Researcher: The binder covers a patch of strands and loops, mixing hydrophobic and acidic side chains, on an Ig-like domain-containing protein from Thalassovita.

The target is: MDCECTNEENKLNTFLKCLVVGAVAALPTVSQAAKTKAPIEMHCKVKGAEPGDWISPDILVQWTPGSNNAKVYDLVIDHFFGEPIDAKVIRDDKKILSVDWVLRNIREPDGFTVDVFTYNLRFNKRTQKATFNARPNDFLNTFGGRGTCVEVSE

The starting minibinder, our first reference, is: MDAIERLEKAMKRSGYSDLAEKAAKRIKKTKDKSDIKMFARFLRVIIKKSGAPSGQEEIIELLREIIQ

This is the structural model for those sequences.
């Protein structure tokens, strides 16, 4: 075990060998280049939706295959939070991407309030069709939308 | 610094003064590069839907630069 890397005698040669094993891969790009997947960014267009609807006419979704993390941004999120929010990938297989996100502590000047507003995207990778559902936790109302998503390469 | 300031000025010239100030503030506040890119794509969607004001193409190109 020449890679003990103890400082008993300050062995430079042994230290360099440990650097080679664990740390010449200290060029993170080299040791971390095994498999990286670029994020996929999608633009979803919801049919018949208008600005101000709870399911926005344009919804941006960013996700990385193999990760359970995603990001979402639309007019509703812009209005309440002003920046993309984290979302969870619920399903990501060959046919279906499903993503959930939550709007918390929604407050409007007119007194409308919702503590938890849950959204789901279901995207069919083969047909590019998408279904959106949104459910505020304190209301019987649900909101739905259908549309298509396309990958944005640039 | 450069791209954000150029974007703000281009948007103000094209009649998007309120959105330009909002955009510049948000981009400067946001440290996550991924969030900046998503916001830039969001702006591109809004600008394309607002019609064809003068300078829209310049704004779209500056947003592409930020998305890079």
């Amino acid at each position: 075990m020449d890679c003990e890397c103890t400082n008993e005698e300050n062995k430079l040669n042994t230290f360099l060998k440990c650097l080679v094993v664990g740390a010449v891969a200290a060029l993170p790009t080299v040791s971390q280049a095994a498999k990286t997947k670029a994020p996929i960014e999608m633009h979803c267009k919801v049919k018949g939706a208008e600005p101000g609807d709870w399911i926005s006419p344009d919804i941006l979704v960013q996700w990385t295959p193999g990760s359970n993390n995603a990001k979402v941004y639309d007019l509703v999120i812009d209005h309440f939070f002003g920046e993309p929010i984290d979302a969870k990938v619920i399903r990501d297989d060959k046919k279906i991407l499903s993503v959930d996100w939550v709007l918390r502590n929604i407050r409007e000047p007119d007194g409308f309030t919702v503590d938890v507003f849950t959204y789901n995207l279901r995207f069919n990778k083969r047909t590019q069709k998408a279904t959106f559902n949104a459910r505020p936790n304190d209301f019987l109302n649900t909101f739905g939308g259908r549309g298509t998503c396309v990958e944005v390469s640039e | 610094m450069d791209a954000i300031e150029r974007l703000e000025k281009a948007m103000k010239r094209s009649g998007y003064s309120d959105l330009a100030e909002k955009a510049a503030k948000r981009i400067k506040k946001t440290k996550d590069k991924s969030d900046i890119k998503m916001f830039a794509r969001f702006l591109r969607v809004i600008i394309k839907k607002s019609g064809a004001p003068s300078g829209q193409e310049e704004i779209i190109e500056l947003l592409r630069e930020i998305i890079q």

Modeller: However plausible, the structures and binding effects here are computed, not measured. Edited residues are the binder's, and their contact partners are the target's.

Researcher: Ala23, in helix 2, has no steady contact. Can p.Ala23Ile be regarded as beneficial for engagement?

Modeller: Yes, the predicted benefit is large, and this becomes the reference. Ile23 only grazes Tyr73 and Asp78, but binder Leu19 gains Leu75, and binder Phe39 gains Gly82 and Glu83. The added bulk may settle its neighbours.

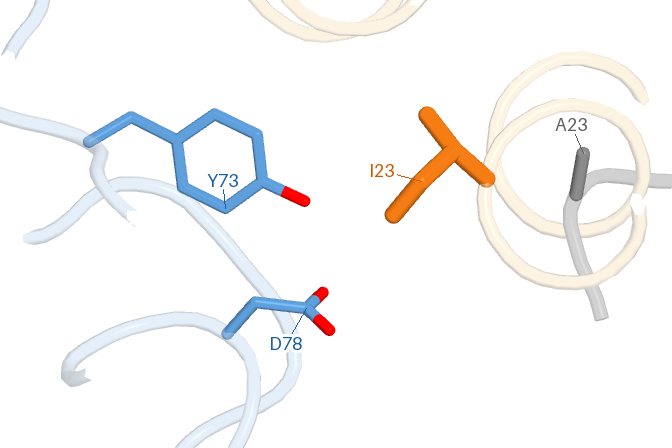
The p.Ala23Ile edit, old side chain gray and new orange, with target Tyr73 and Asp78 in blue. Only one of the repeated predictions is pictured each time, with dashes for its possible hydrogen bonds; some don't hold up in repeat predictions, and the text doesn't count them.

Researcher: Arg26 salt-bridges Asp78 and hydrogen-bonds to Gly82; Phe39, in helix 3, touches Tyr73 and Gly82 through Pro84; terminal Gln68 has no partner. Gain, loss or no change from p.Arg26His/p.Phe39Met/p.Gln68Glu?

Modeller: A predicted gain, so all three are kept. His26 hydrogen-bonds to Asp78, and Met39 covers Tyr73, Glu83 and Pro84. They may fit more comfortably, but neither can be credited alone.

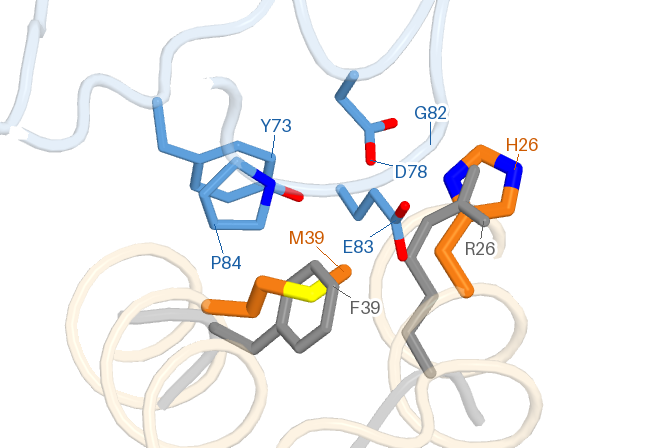
Edits p.Arg26His/p.Phe39Met with target Tyr73, Asp78, Gly82 and Pro84.

Researcher: His26 and Met39 hold those contacts, while Arg44 brushes Val152 and Ser153. How does p.His26Tyr/p.Met39Phe/p.Arg44Lys affect the bound state?

Modeller: It is predicted to be greatly destabilised. No reliable pose emerges, so contacts cannot explain why.

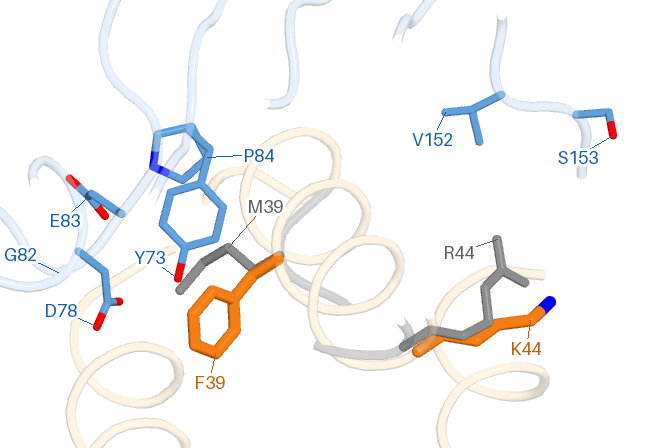
Edits p.Met39Phe/p.Arg44Lys overlaid on the reference pose, with target Tyr73, Pro84 and Val152.

Researcher: Met38, in helix 3, nestles against Leu60 through Gln62, Lys71 through Tyr73, and Pro84. Characterise the binding outcome of p.Met38Phe.

Modeller: Essentially unchanged predicted binding, so the reference stays. Phe38 keeps those contacts and adds Glu41, suggesting either hydrophobic side chain fits.

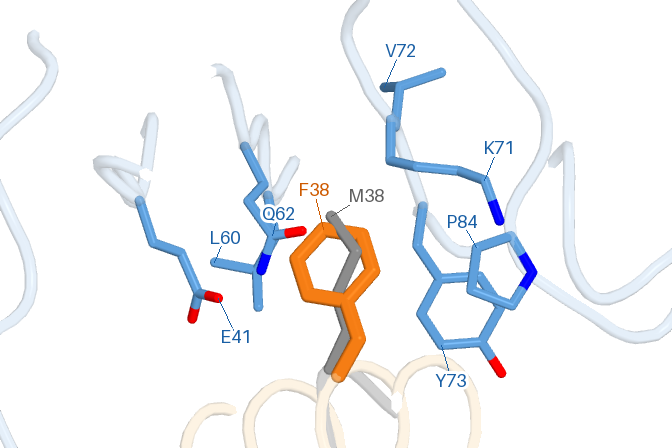
Edit p.Met38Phe with target Glu41, Leu60, Tyr73 and Pro84.

Researcher: Further along, Val45 rests on His43 and Asp58. After p.Val45Ala, how well does this binder bind?

Modeller: About as well as before, by prediction, and the edit is dropped. Ala45 just brushes His43, while binder Ile46 reaches Asp58, perhaps compensating.

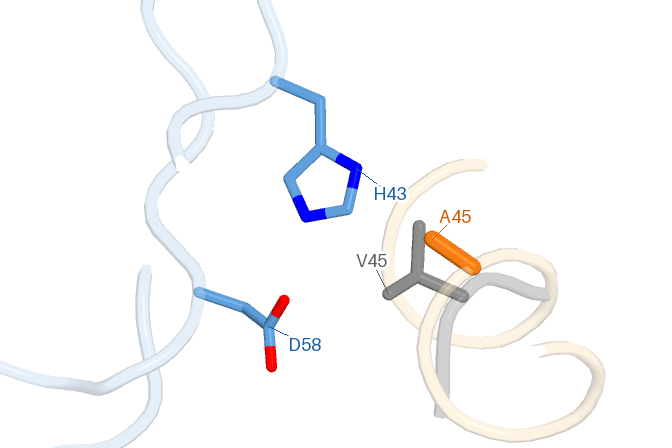
Edit p.Val45Ala with target His43 and Asp58.

Researcher: Phe42, midway along helix 3, touches Asp58, Leu60 and Tyr73 through Leu75. Would ordering p.Phe42Ala give me a better binder?

Modeller: No, an equivalent one is expected, so Phe42 stays. Ala42 retains only Leu60 and Tyr73, suggesting the ring's other contacts add little.

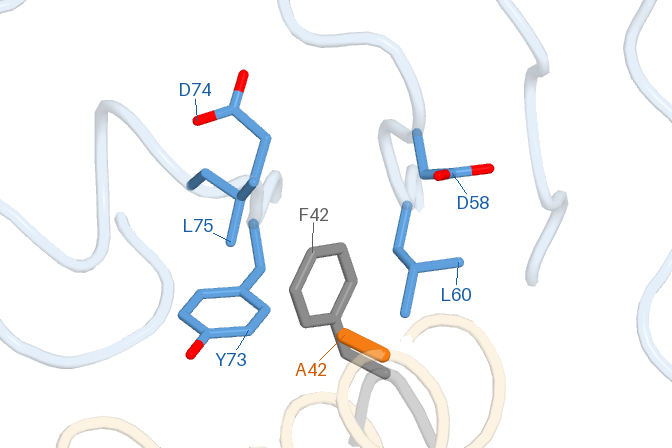
Edit p.Phe42Ala with target Asp58, Leu60, Tyr73 and Leu75.

Researcher: Ile23 skims Tyr73, Leu75 and Asp78, while Met39 and Phe42 both lean on Tyr73. Is p.Ile23Ser/p.Met39Leu/p.Phe42Met beneficial for engagement?

Modeller: No, it is computed to be strongly detrimental. Ser23 loses contact, Leu39 and Met42 cover less, and binder Leu19 leaves Leu75. Lost hydrophobic bulk at 23 may contribute, though it is not isolated.

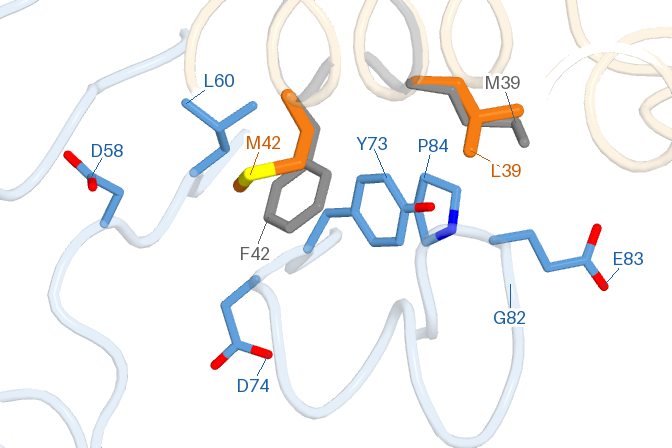
Edits p.Met39Leu/p.Phe42Met, the old binder overlaid on the new pose, with target Leu60, Tyr73 and Pro84.

Researcher: Loop residue Thr30 grazes Gly82 and Glu83; Asp35, in helix 3, salt-bridges Lys71 near Glu83; Met38 lies against Leu60 and Tyr73. Gain, loss or no change from p.Thr30Arg/p.Asp35Glu/p.Met38Glu?

Modeller: A large predicted loss, with no dependable placement. Burying a charge at 38 among hydrophobic groups is one possible cause.

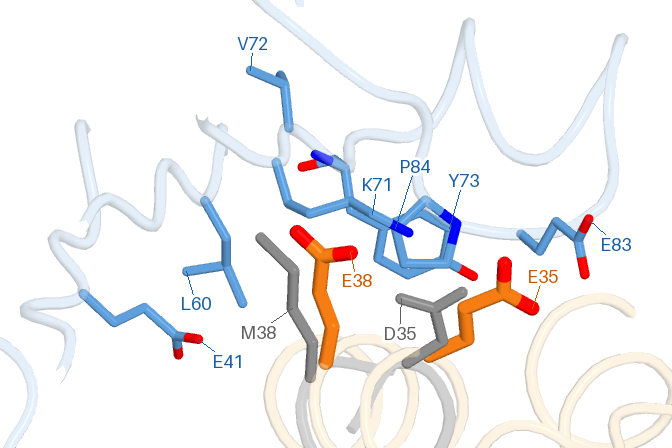
Edits p.Asp35Glu/p.Met38Glu overlaid on the reference pose, with target Leu60, Lys71 and Glu83.

Researcher: With Met38 on that same patch, how would you characterise the impact of p.Met38Trp on the bound state?

Modeller: The modelled state is greatly destabilised, and its pose is uncertain. Since phenylalanine fits, tryptophan's double ring probably exceeds the available space.

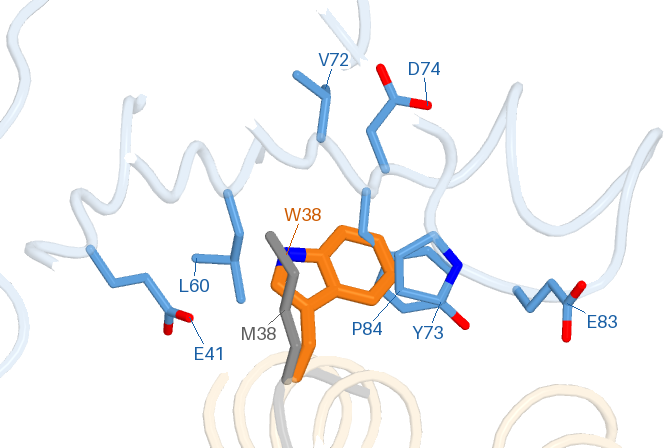
Edit p.Met38Trp overlaid on the reference pose, with target Leu60, Tyr73 and Pro84.

Researcher: Along helix 3, Arg41 salt-bridges Glu41, Arg44 skims Val152 and Ser153, and Lys49 salt-bridges Asp58. Characterise the outcome of p.Arg41Lys/p.Arg44Leu/p.Lys49Tyr.

Modeller: Severely impaired predicted binding. Lys41 still touches Glu41, Leu44 has no partner, and Tyr49 moves to His43, Lys45 and Val150. Both salt bridges vanish, which likely matters on this acidic surface.

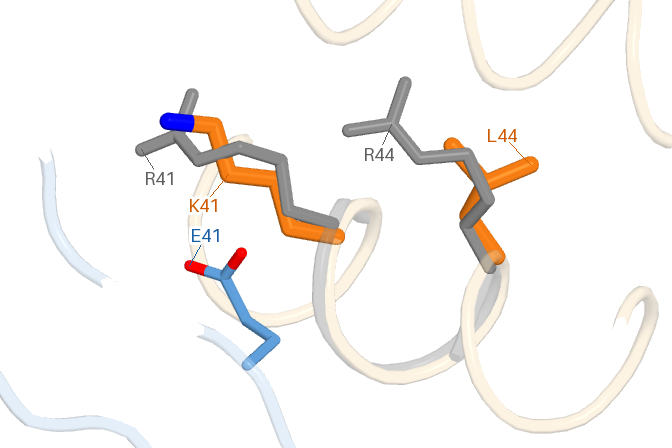
Edits p.Arg41Lys/p.Arg44Leu, the old binder overlaid on the new pose, with target Glu41.

Researcher: Leu19, in helix 2, and Phe42 both touch Leu75, which Ile23 grazes. After p.Leu19Phe/p.Ile23Val/p.Phe42Leu, how well does the mutant bind?

Modeller: Predictions put it about level, so the reference stands. Phe19 adds Pro51, Val23 meets Asp78, and Leu42 keeps the old ring's partners. These hydrophobic swaps apparently preserve the fit.

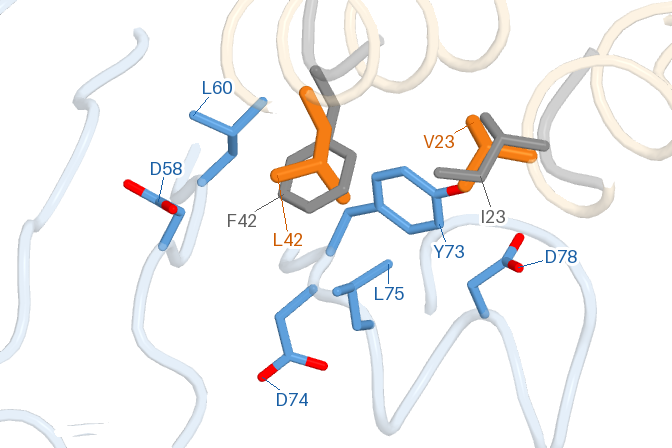
Edits p.Ile23Val/p.Phe42Leu with target Leu60, Tyr73, Leu75 and Asp78.

Researcher: Lys22, in helix 2, hydrogen-bonds to His79, Asp35 pairs with Lys71, and Met38 covers Leu60 and Tyr73. Would ordering p.Lys22Tyr/p.Asp35Trp/p.Met38Gln give me a better binder?

Modeller: No, a far worse one is expected, without a trustworthy pose. Removing a charge pair while making position 38 polar could be responsible.

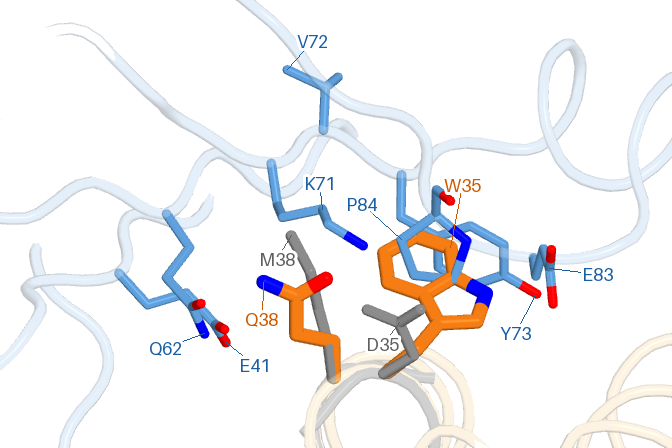
Edits p.Asp35Trp/p.Met38Gln overlaid on the reference pose, with target Lys71, Tyr73 and Pro84.

Researcher: Leu19 touches Leu75, Lys22 bonds to His79, and Phe42 sits between Asp58 and Leu75. Can p.Leu19Asp/p.Lys22Arg/p.Phe42Tyr be regarded as beneficial?

Modeller: Yes, it is predicted to be, and becomes the reference. Asp19 keeps Leu75, and Arg22 only brushes Asp78. Tyr42 retains the ring's packing and hydrogen-bonds to the Asp58 and Leu75 backbones. Its hydroxyl plausibly helps, though the edits are not separated.

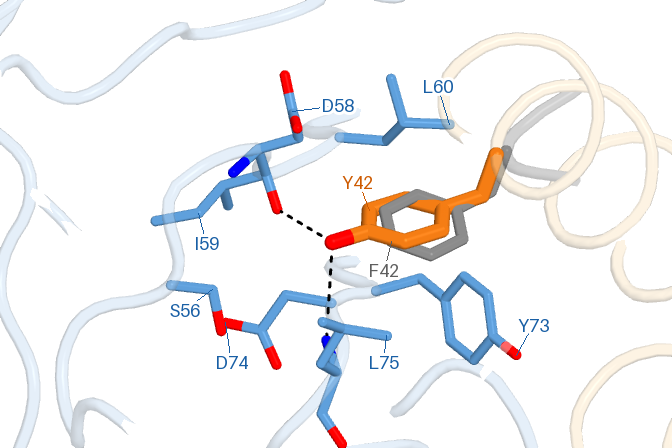
Edit p.Phe42Tyr with target Asp58, Leu60, Tyr73 and Leu75.

Researcher: Ile23 now rests on Asp78, Tyr42 makes those backbone bonds, and Arg44 grazes Val152 and Ser153. Gain, loss or no change from p.Ile23Phe/p.Tyr42His/p.Arg44Ala?

Modeller: A computed loss. The pose shifts, Phe23 and Ala44 lack steady contacts, and His42 hydrogen-bonds only to Asp58. Histidine may be too short to bridge both backbones.

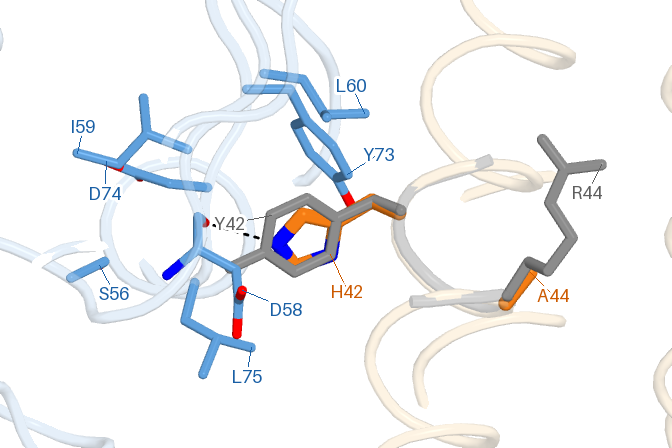
Edits p.Tyr42His/p.Arg44Ala with target Asp58, Tyr73 and Leu75.

Researcher: Ile23 and His26 meet Asp78, while Arg41 salt-bridges Glu41 and Glu154. What does p.Ile23Ala/p.His26Phe/p.Arg41Ile do to the bound state?

Modeller: It is predicted to be greatly destabilised. Ala23 loses contact, Phe26 moves to Glu83 and Pro84, and Ile41 touches Glu41, Leu60 and Val152. That packing seemingly cannot replace the lost polar bonds and bulk at 23.

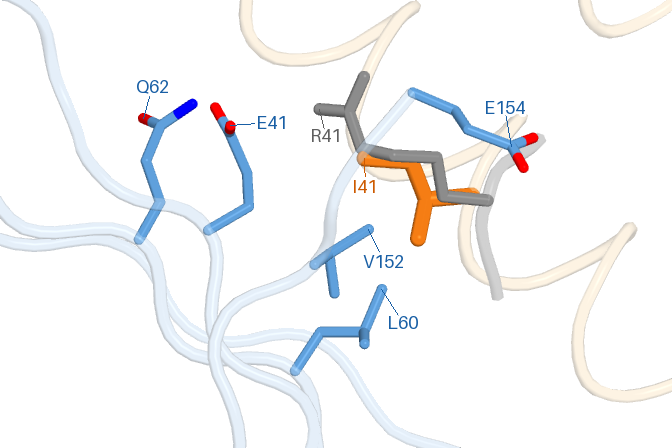
Edit p.Arg41Ile with target Glu41, Leu60, Val152 and Glu154.

Researcher: Ala20, in helix 2, has no partner, Met38 occupies its patch by Tyr73, and Val45 touches His43 and Asp58. Characterise the outcome of p.Ala20Met/p.Met38Phe/p.Val45Ile.

Modeller: Roughly unchanged modelled binding, so none is kept. Met20 makes no steady contact, Phe38 adds Glu41, and Ile45 trades Asp58 for Leu60, apparently equivalent packing.

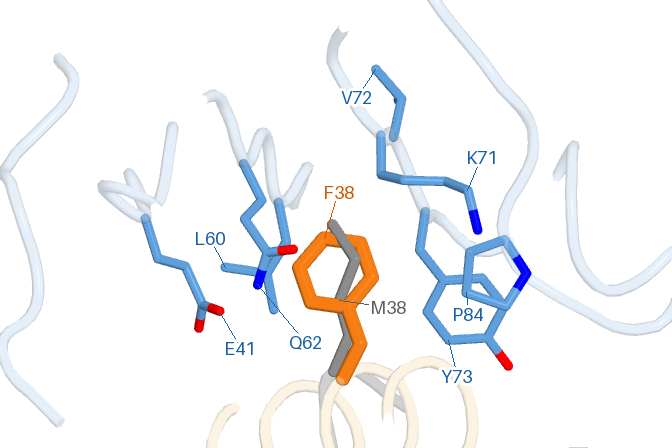
Edit p.Met38Phe with target Glu41, Leu60, Tyr73 and Pro84.

Researcher: Which design is best overall?

Modeller: The one carrying p.Leu19Asp/p.Lys22Arg/p.Ala23Ile/p.Arg26His/p.Phe39Met/p.Phe42Tyr/p.Gln68Glu, predicted to bind far better than the start: MDAIERLEKAMKRSGYSDDAERIAKHIKKTKDKSDIKMMARYLRVIIKKSGAPSGQEEIIELLREIIE

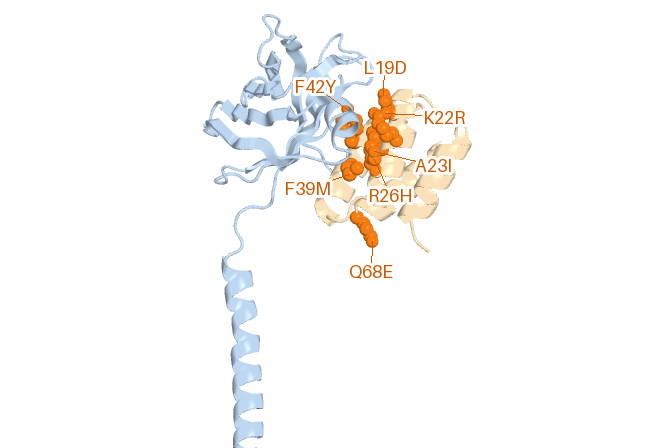
The final complex, target pale blue and binder pale orange, with changed side chains as orange spheres.

Researcher: What does this target want from a binder?

Modeller: The predictions favor helix 3 lying across target Leu60 and Tyr73, with methionine or phenylalanine at binder position 38. Position 42 tolerates alanine, but tyrosine adds backbone hydrogen bonds. On helix 2, isoleucine at 23 gives the clearest single gain, while binder His26 and Met39 belong to a favored combination. Around these sit complementary charges: binder Asp35 against target Lys71, Arg41 against target Glu41 and Glu154, and Lys49 against target Asp58.

They disfavor tryptophan at 38 and alanine at 23. Less certainly, because those edits come in groups, they argue against polar residues at either position and against giving up the salt bridges.